The target was ADP-ribose diphosphatase from Actinomycetes.

Target sequence: MPNVTEESNLKWTLKSERPEPAGYLTVRCRTYVQPDGRESDWDILVGPRMVAVVALTEDGQGILVRQYRPGPGTVLAELPGGLVADGEEVAAGAARELLEETGYEAGSLQIVATTYLASFATHVRYAALARE

Starting minibinder sequence: SEEEEEELVGLKDLLLVFLMSIAQDVDDEDFEENAREVLRKIFKFFEDDTENIEEDVEEVMERFYEELRKRRKKLSQ

Predicted starting complex, target first:
């Protein structure tokens, strides 16, 4: 179907796949002791804080970013966002990612929600609101 | 850097994307109440006139659950 031709420069081509990881993900095994004394080992994905930004333009339009995501293997329209650097304030990281990805400079920004990436991951995800 | 393209949408469509991005345990009794509370904060942040906030929140919540039903029906194949 030719209906995705305008976004064709966003798509990546899968070249190869192999079982050995590149090592970019940090996985650590944690041993937990449950209240009844039972022990269990868990592979935990360890990673930094993340932000996503709900932003409107001056004329009230919401800003999404379309980009290829190698996990799903397709182009997604998502909130602007990314990782928060160690030592960086979450709100500053949100403003930085918004500016880098969209060119939009927030006049005011507020953190409105938090969630986790997954039950086996340490990543905390912040949602920010940005206007001006 | 040049791997991204901007897309502009209406506020309610933006909030649908937002809810889908934070949805975990959507069957949890507290999720719906928490989502409504967050949506109220969002509408207050963006809109100076708040007289229709509850109606706007309900519209987004209805669209959110309708979208979830569509995705669940698709996956049941």
């Amino acid at each position: 179907m030719p209906n995705v031709t305008e976004e064709s420069n966003l798509k990546w081509t899968l070249k190869s796949e192999r079982p050995e990881p590149a090592g970019y993900l940090t996985v650590r095994c944690r041993t937990y002791v449950q209240p009844d004394g039972r022990e269990s080992d868990w592979d935990i994905l360890v990673g930094p804080r993340m932000v996503a930004v709900v932003a409107l333009t001056e004329d009230g339009q919401g800003i999404l970013v379309r980009q290829y995501r190698p996990g799903p293997g397709t182009v997604l329209a998502e909130l602007p966002g990314g990782l928060v650097a160690d030592g960086e304030e979450v709100a500053a990281g949100a403003a930085r990612e918004l500016l880098e990805e969209t060119g939009y400079e927030a006049g005011s920004l507020q953190i409105v929600a938090t969630t986790y990436l997954a039950s086996f991951a340490t990543h905390v995800r912040y949602a920010a609101l940005a206007r001006e | 850097s040049e791997e991204e393209e901007e897309e502009l949408v209406g506020l309610k469509d933006l909030l649908l994307v937002f809810l889908m991005s934070i949805a975990q345990d959507v069957d949890d009794e507290d999720f719906e109440e928490n989502a409504r509370e967050v949506l109220r904060k969002i509408f207050k942040f963006f809109e100076d006139d708040t007289e229709n906030i509850e109606e706007d929140v309900e519209e987004v919540m209805e669209r959110f659950y309708e979208e979830l039903r569509k995705r669940r029906k698709k996956l049941s194949q």

All structures and changes in binding described here came from computation, not measurement.

## Variant 1: Glu3 and Leu11

The binder edits p.Glu3Lys and p.Leu11Met changed a loop residue that grazed target Leu10, Arg66 and Gln67, and a first-helix residue resting on target Leu56. The pair was predicted to be tolerated, without gain, so the starting design remained the current lead. Lys3 stayed peripheral and Met11 kept the Leu56 contact, which probably explained the indifference.

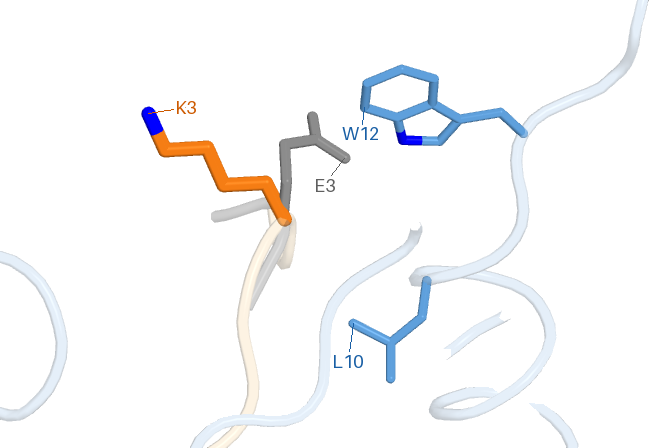
Binder edit p.Glu3Lys near target Leu10 and Trp12, with the old side chain gray, the new one orange and target residues blue. Only one of the repeated predictions is pictured each time, with dashes for its possible hydrogen bonds; the text goes by what most predictions agree on, which may be fewer bonds.

## Variant 2: Glu5

In the binder's strand, p.Glu5Leu replaced a glutamate that touched target Leu10 and shared a backbone hydrogen bond with target Arg66. Predicted binding was about the same, and the edit was dropped. Leucine kept both interactions and also reached target Glu6. Strand pairing uses main-chain atoms, which may have made the side chain easy to exchange.

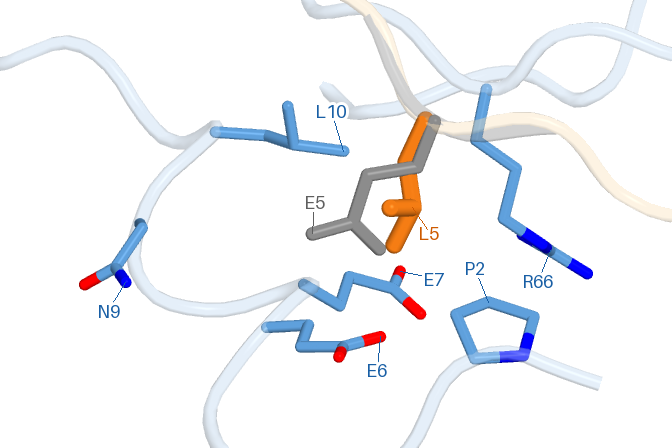
Binder edit p.Glu5Leu with target Glu6, Leu10 and Arg66.

## Variant 3: Glu5 and Ser21

This variant combined p.Glu5Lys, beside target Leu10 and Arg66, with p.Ser21Arg, at a first-helix serine whose backbone bonded to target Arg125. It was expected to leave affinity essentially unchanged and was not kept. Both backbone bonds survived, and Lys5 formed a salt bridge with target Glu6. Arg21 lay against target Ala52 and Arg125, where repulsion between the arginines may have offset the added contact.

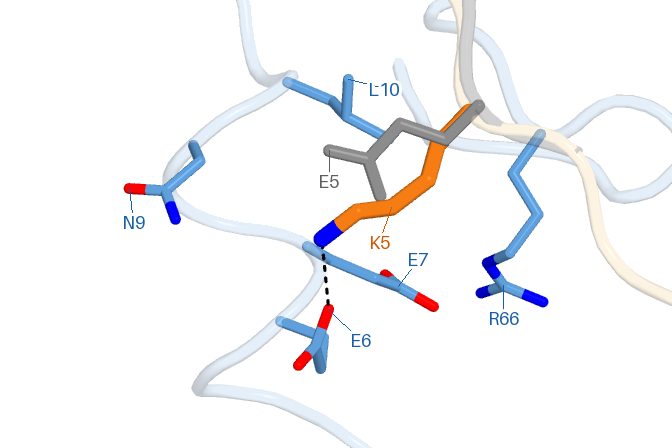
Binder edit p.Glu5Lys with target Glu6, Leu10 and Arg66.

## Variant 4: Glu4

The edit p.Glu4Asp shortened a binder loop residue that leaned on target Val65 and Gln67, near the like-charged target Glu101. It was predicted to be tolerated, and the current lead stood. Asp4 had no stable contact, suggesting that the original packing contributed little or was balanced by charge repulsion.

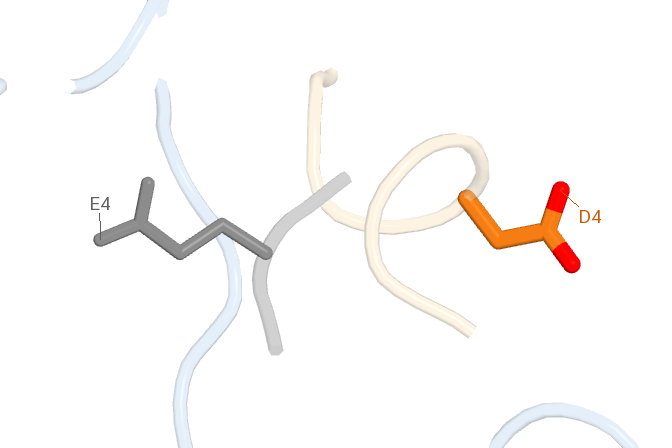
Binder edit p.Glu4Asp, with the old binder overlaid on the new pose and no target residue near enough to draw.

## Variant 5: Glu7 and Ser21

The edits p.Glu7Ile and p.Ser21Gln came together. Binder Glu7 had paired with the backbone of target Leu64 and formed a salt bridge with target Arg66, while Ser21 offered only its backbone bond to target Arg125. Predicted binding was stronger, and this variant became the current lead.

Ile7 gave up the salt bridge but kept the pairing and covered both Leu64 and Arg66, as suits a branched, strand-favoring side chain. Gln21 retained the Arg125 bond, reached target Glu78 and Leu79, and hydrogen-bonded to the Leu79 backbone. Either edit, or both, could have produced the gain.

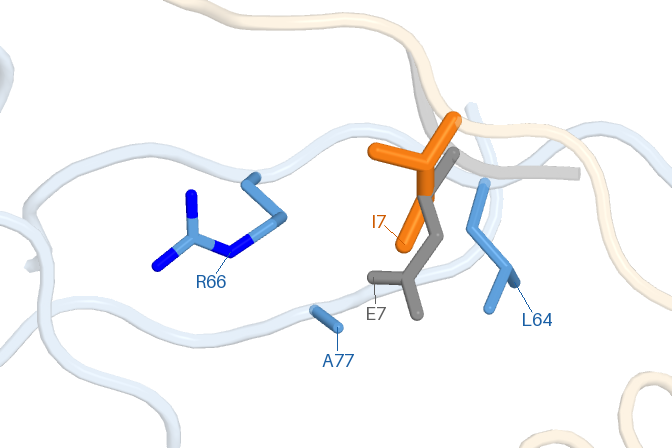
Binder edit p.Glu7Ile with target Leu64, Arg66 and Ala77.

## Variant 6: Ile7

With p.Ile7Leu, the binder's new isoleucine on target Leu64 and Arg66 became its isomer. The variant was expected to be a comparable binder, and Ile7 stayed. Leucine made the same contacts, so the exact branching seemed unimportant here.

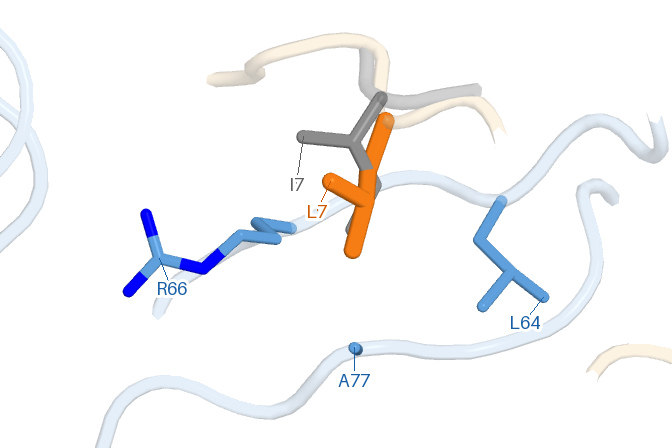
Binder edit p.Ile7Leu with target Leu64, Arg66 and Ala77.

## Variant 7: Glu6

The binder strand edit p.Glu6Asn neutralized a residue that touched target Thr102 in the current lead. Predicted binding held level, and the edit was not retained. Asn6 added a hydrogen bond to the Thr102 backbone, but such a bond may gain little when it merely replaces one to water.

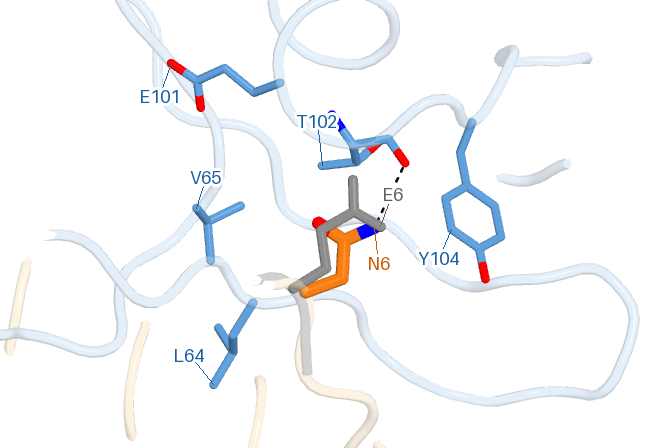
Binder edit p.Glu6Asn with target Val65, Glu101 and Thr102.

## Variant 8: Leu14 and Val17

In the binder's first helix, p.Leu14Met altered a residue seated on target Val54, Gly62 and Leu64, and p.Val17Ile enlarged a neighbor on Leu64. Together they were expected to reduce affinity and were discarded. Met14 additionally reached target Leu56 and Leu79, while Ile17 stayed on Leu64. These contacts did not explain the loss; crowding or methionine's flexibility was possible, but neither edit was tested alone.

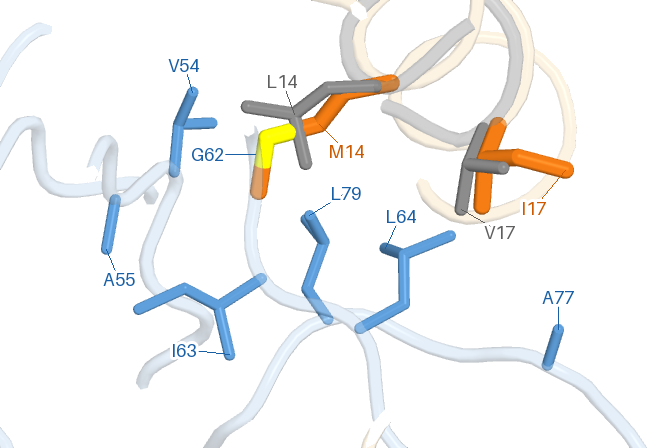
Binder edits p.Leu14Met and p.Val17Ile with target Val54, Gly62, Leu64 and Leu79.

## Variant 9: Gln24 and Phe45

Next came p.Gln24Lys and p.Phe45Lys. Binder loop residue Gln24 had touched target Thr115 and bonded to the backbone of target Tyr116; Phe45, in the second helix, had spread across target Gln110, Leu129, Ala130 and Arg131. Predicted binding was weaker, and neither edit was kept.

Lys24 only brushed Thr115, while Lys45 lost the ring's packing and brought positive charge near Arg131. The missing hydrogen bonds, lost packing and repulsion could each have contributed.

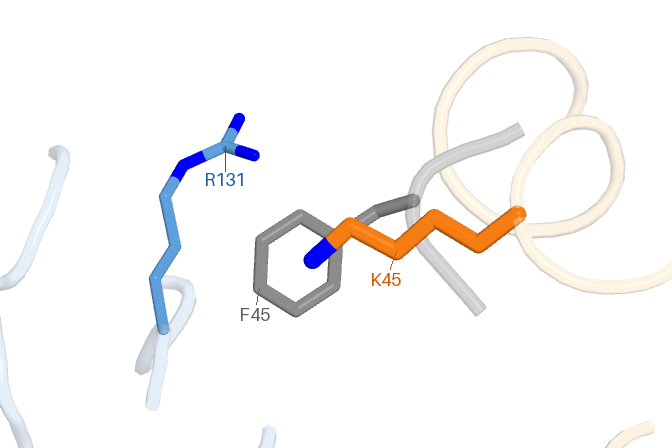
Binder edit p.Phe45Lys near target Arg131, with the old binder overlaid on the new pose.

## Variant 10: Val38

The edit p.Val38Glu replaced a valine in the binder's second helix that made only glancing contact with target Val112. It was predicted to be severely damaging and was rejected. Glu38 met target Ala113, while binder Ile42 lost target Leu129 and binder Phe45 lost target Ala130. A carboxylate is costly to remove from water, and placing one against this nonpolar surface probably disturbed the helix's seating.

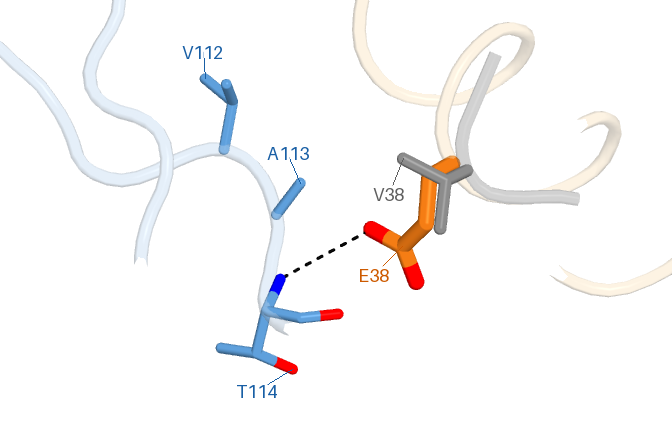
Binder edit p.Val38Glu near target Val112, Ala113 and Thr114, with the old binder overlaid on the new pose.

## Variant 11: Phe18 and Met20

The binder's first helix received p.Phe18Arg and p.Met20Glu. Phe18 had rested on target Val54, Leu79 and Ala127, whereas Met20 had no consistent target contact. This variant was expected to be a weaker binder and was set aside.

Arg18 left Val54 and Ala127, lying along target Leu64, Glu78 and Leu79 and bonding to the backbone of target Ala77. Glu20 remained off the interface. Removing the ring from a hydrophobic patch was a plausible cause, although an effect of Glu20 on the binder itself could not be excluded.

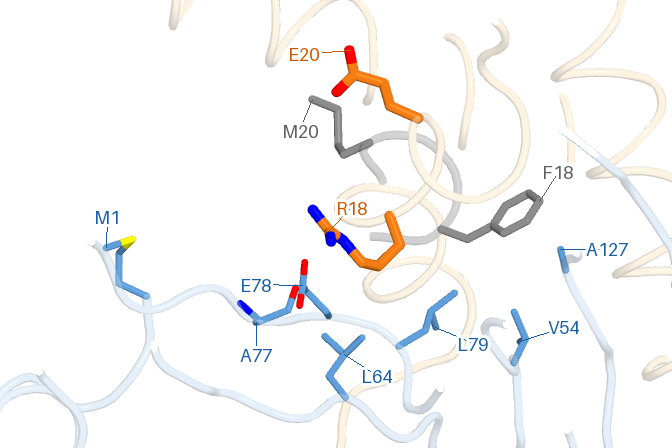
Binder edits p.Phe18Arg and p.Met20Glu with target Val54, Ala77, Leu79 and Ala127.

## Variant 12: Ile22

Further along that helix, p.Ile22Phe replaced a binder residue that only skimmed target Ala52, Leu79, Thr115 and Arg125. The edit was predicted to be advantageous and joined Ile7 and Gln21 in the current lead.

Phe22 settled against all those residues, plus target Tyr126 and Ala127. Nearby, binder Val17 gained target Leu79 and binder Phe18 gained target Ala113. The larger, flat ring apparently filled space that isoleucine had left open, and as the sole edit it could be credited with the gain.

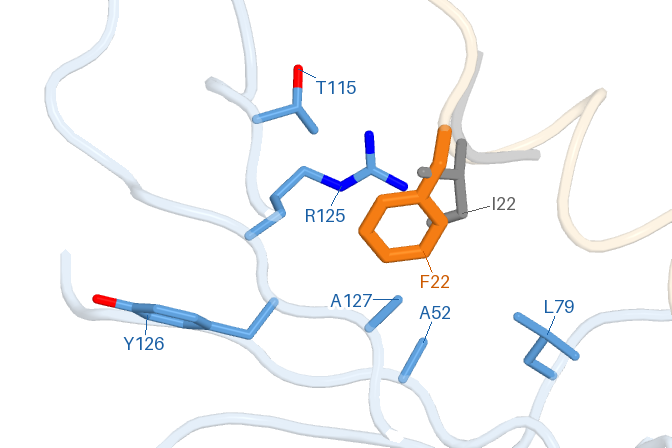
Binder edit p.Ile22Phe with target Ala52, Leu79, Thr115, Arg125, Tyr126 and Ala127.

## Variant 13: Phe18 and Phe22

The edits p.Phe18Trp and p.Phe22Tyr enlarged neighboring binder rings, which shared target Leu79 and Ala127 within a patch that included Ala52, Val54, Ala113 and Thr115. Predicted binding was much weaker, so both phenylalanines stayed.

The binder shifted on the target. Trp18 lost Val54 and Ala113, and Tyr22 held only target Ala52 and Arg125. The patch may have lacked room for the indole or suited the tyrosine hydroxyl poorly; the paired edits left this unresolved.

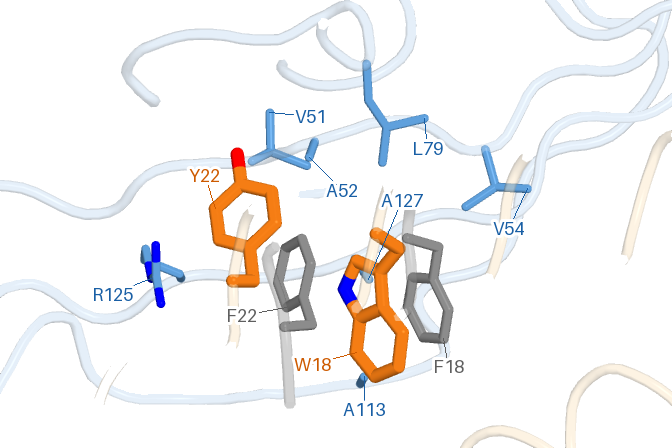
Binder edits p.Phe22Tyr and p.Phe18Trp with target Ala52, Val54, Leu79, Arg125 and Ala127.

## Variant 14: Leu14

With p.Leu14Arg, a positive charge replaced the binder leucine on target Val54, Gly62 and Leu64. The edit was expected to reduce affinity and was not adopted. Arg14 hydrogen-bonded to the backbones of target Ala55 and Gly62 but lost Val54. Those bonds probably failed to repay the cost of putting a charge in nonpolar surroundings.

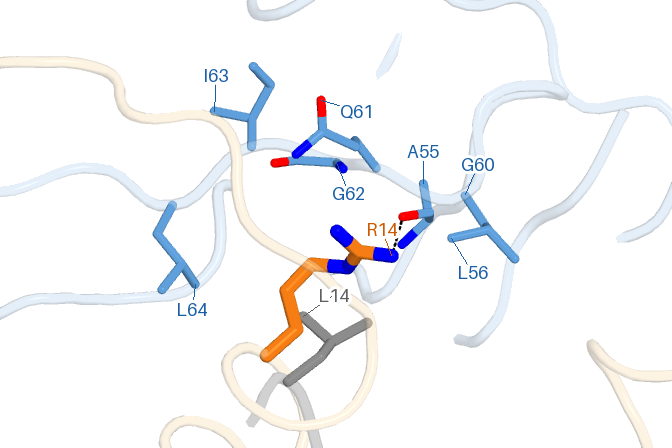
Binder edit p.Leu14Arg with target Ala55, Gly62 and Leu64.

## Variant 15: Ile42

In the binder's second helix, p.Ile42Met changed a residue lying on target Leu129. It was predicted to be tolerated, leaving the current lead in place. Met42 kept Leu129 and reached target Val54, while binder Leu14 lost target Leu64, perhaps an even trade of hydrophobic contact.

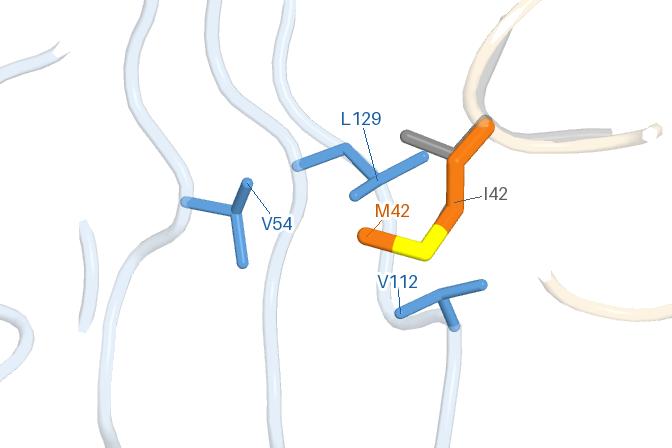
Binder edit p.Ile42Met with target Val54, Val112 and Leu129.

## Variant 16: Glu3 and Phe22

This variant paired p.Glu3Met, at the binder's loose contact with target Leu10, Arg66 and Gln67, with p.Phe22Asp, at the ring nestled among target Ala52, Leu79, Ala127 and their neighbors. It was expected to be a far weaker binder and was dropped.

Met3 merely grazed target Glu58, and Asp22 scarcely reached target Thr115, Tyr116 and Arg125. Exchanging the ring for a small acid seemed the likelier cause, since position 3 was peripheral, though the edits were not separated.

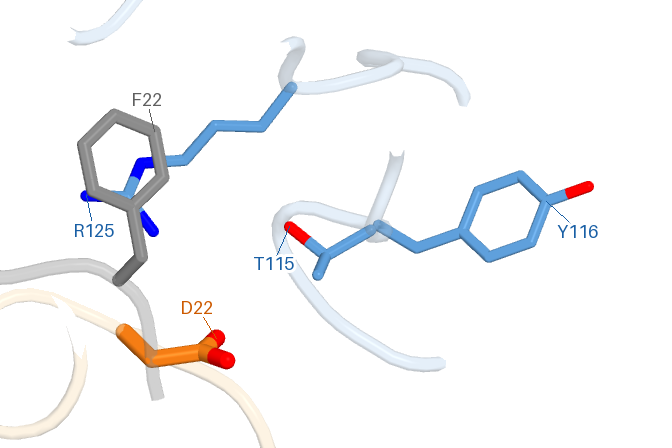
Binder edit p.Phe22Asp near target Thr115, Tyr116 and Arg125, with the old binder overlaid on the new pose.

## Variant 17: Glu5

The edit p.Glu5Asp shortened a binder residue that, in the current lead, touched target Leu10 and held target Arg66 through both a backbone bond and a salt bridge. Predicted binding hardly moved, and Glu5 was retained. Aspartate lost Leu10 but packed against Arg66 and preserved both links to it, again suggesting a permissive side-chain position.

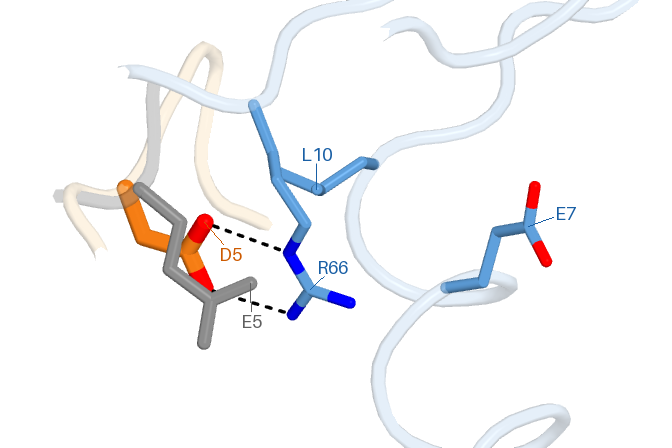
Binder edit p.Glu5Asp with target Glu7, Leu10 and Arg66.

## Variant 18: Leu14

The edit p.Leu14Glu put an acid where the binder's leucine met target Val54, Gly62 and Leu64. It was expected to reduce affinity sharply and was rejected. No reliable bound arrangement emerged, so new contacts could not be assigned. Alongside the arginine and methionine-containing variants, this suggested a preference for an uncharged side chain, possibly of leucine's particular shape.

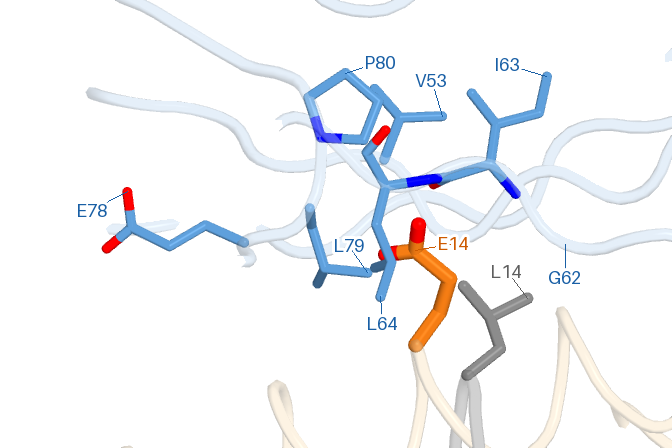
Binder edit p.Leu14Glu overlaid on the earlier design's pose, with target Gly62, Leu64, Glu78 and Leu79.

## Variant 19: Glu5 and Val38

Tryptophans entered the binder through p.Glu5Trp, at the contact with target Leu10 and Arg66, and p.Val38Trp, at the faint contact with target Val112. The combination was predicted to be damaging and was not carried forward.

Trp5 kept the backbone bond and lay on target Glu6 and Leu10, without the salt bridge; Trp38 met target Ala113. Because position 5 had accepted varied replacements, excess bulk at 38 was the more plausible cause, but it was not isolated.

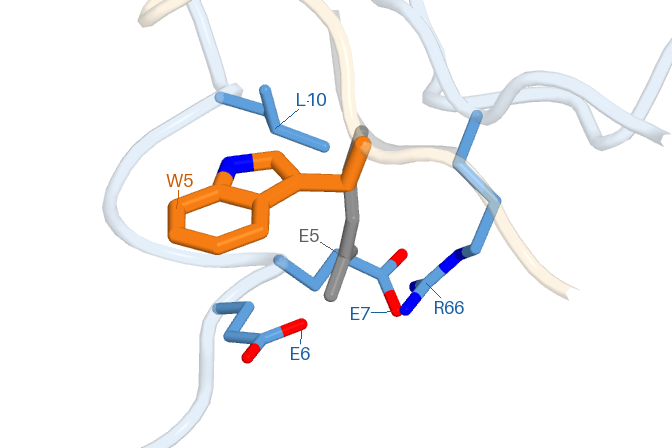
Binder edit p.Glu5Trp with target Glu6, Glu7, Leu10 and Arg66.

## The final design and what the predictions favored

The best design overall was variant 12, carrying p.Glu7Ile, p.Ser21Gln and p.Ile22Phe. Its predicted binding was stronger than the starting design's, and its interface was modelled with confidence.

Final sequence: SEEEEEILVGLKDLLLVFLMQFAQDVDDEDFEENAREVLRKIFKFFEDDTENIEEDVEEVMERFYEELRKRRKKLSQ

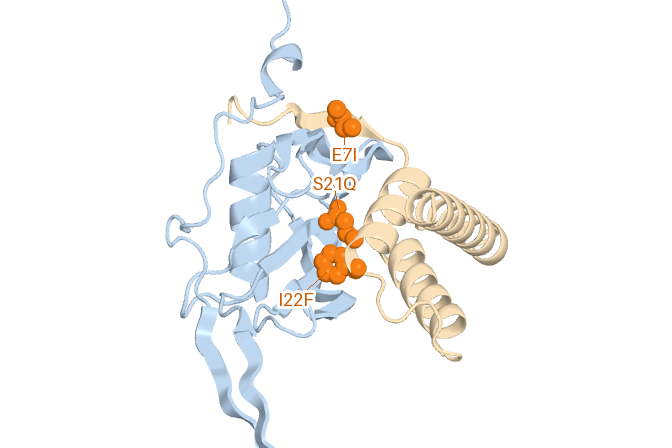
The whole final complex, with the target pale blue, the binder pale orange and the side chains changed from the start as orange spheres.

The predictions favored a closely fitted hydrophobic face on the binder's first helix: Leu14 on target Val54, Gly62 and Leu64, with Phe18 and Phe22 around target Leu79 and Ala127. Phenylalanine at 22 was the only individually demonstrated gain. On the second helix, they favored keeping the small, nonpolar Val38 and hydrophobic residues around target Leu129: isoleucine or methionine at 42, with Phe45 and the never-edited Phe46 alongside.

The binder's strand paired through positions 5, 7 and 9 with the backbones of target Arg66, Leu64 and Gly62. Isoleucine or leucine at 7 was favored in combination with Gln21, whose amide reached the backbone of target Leu79. Binder positions 3 to 6 accepted several replacements without predicted benefit.

The predictions argued against charge at binder positions 14 and 38. Less directly, through paired edits, they disfavored charge at 18, 22 and 45, rings larger than phenylalanine at 18 and 22, and bulk at 38. Extra contacts alone did not ensure stronger predicted binding; side chains appeared to need both the size and the polarity of the surface they covered.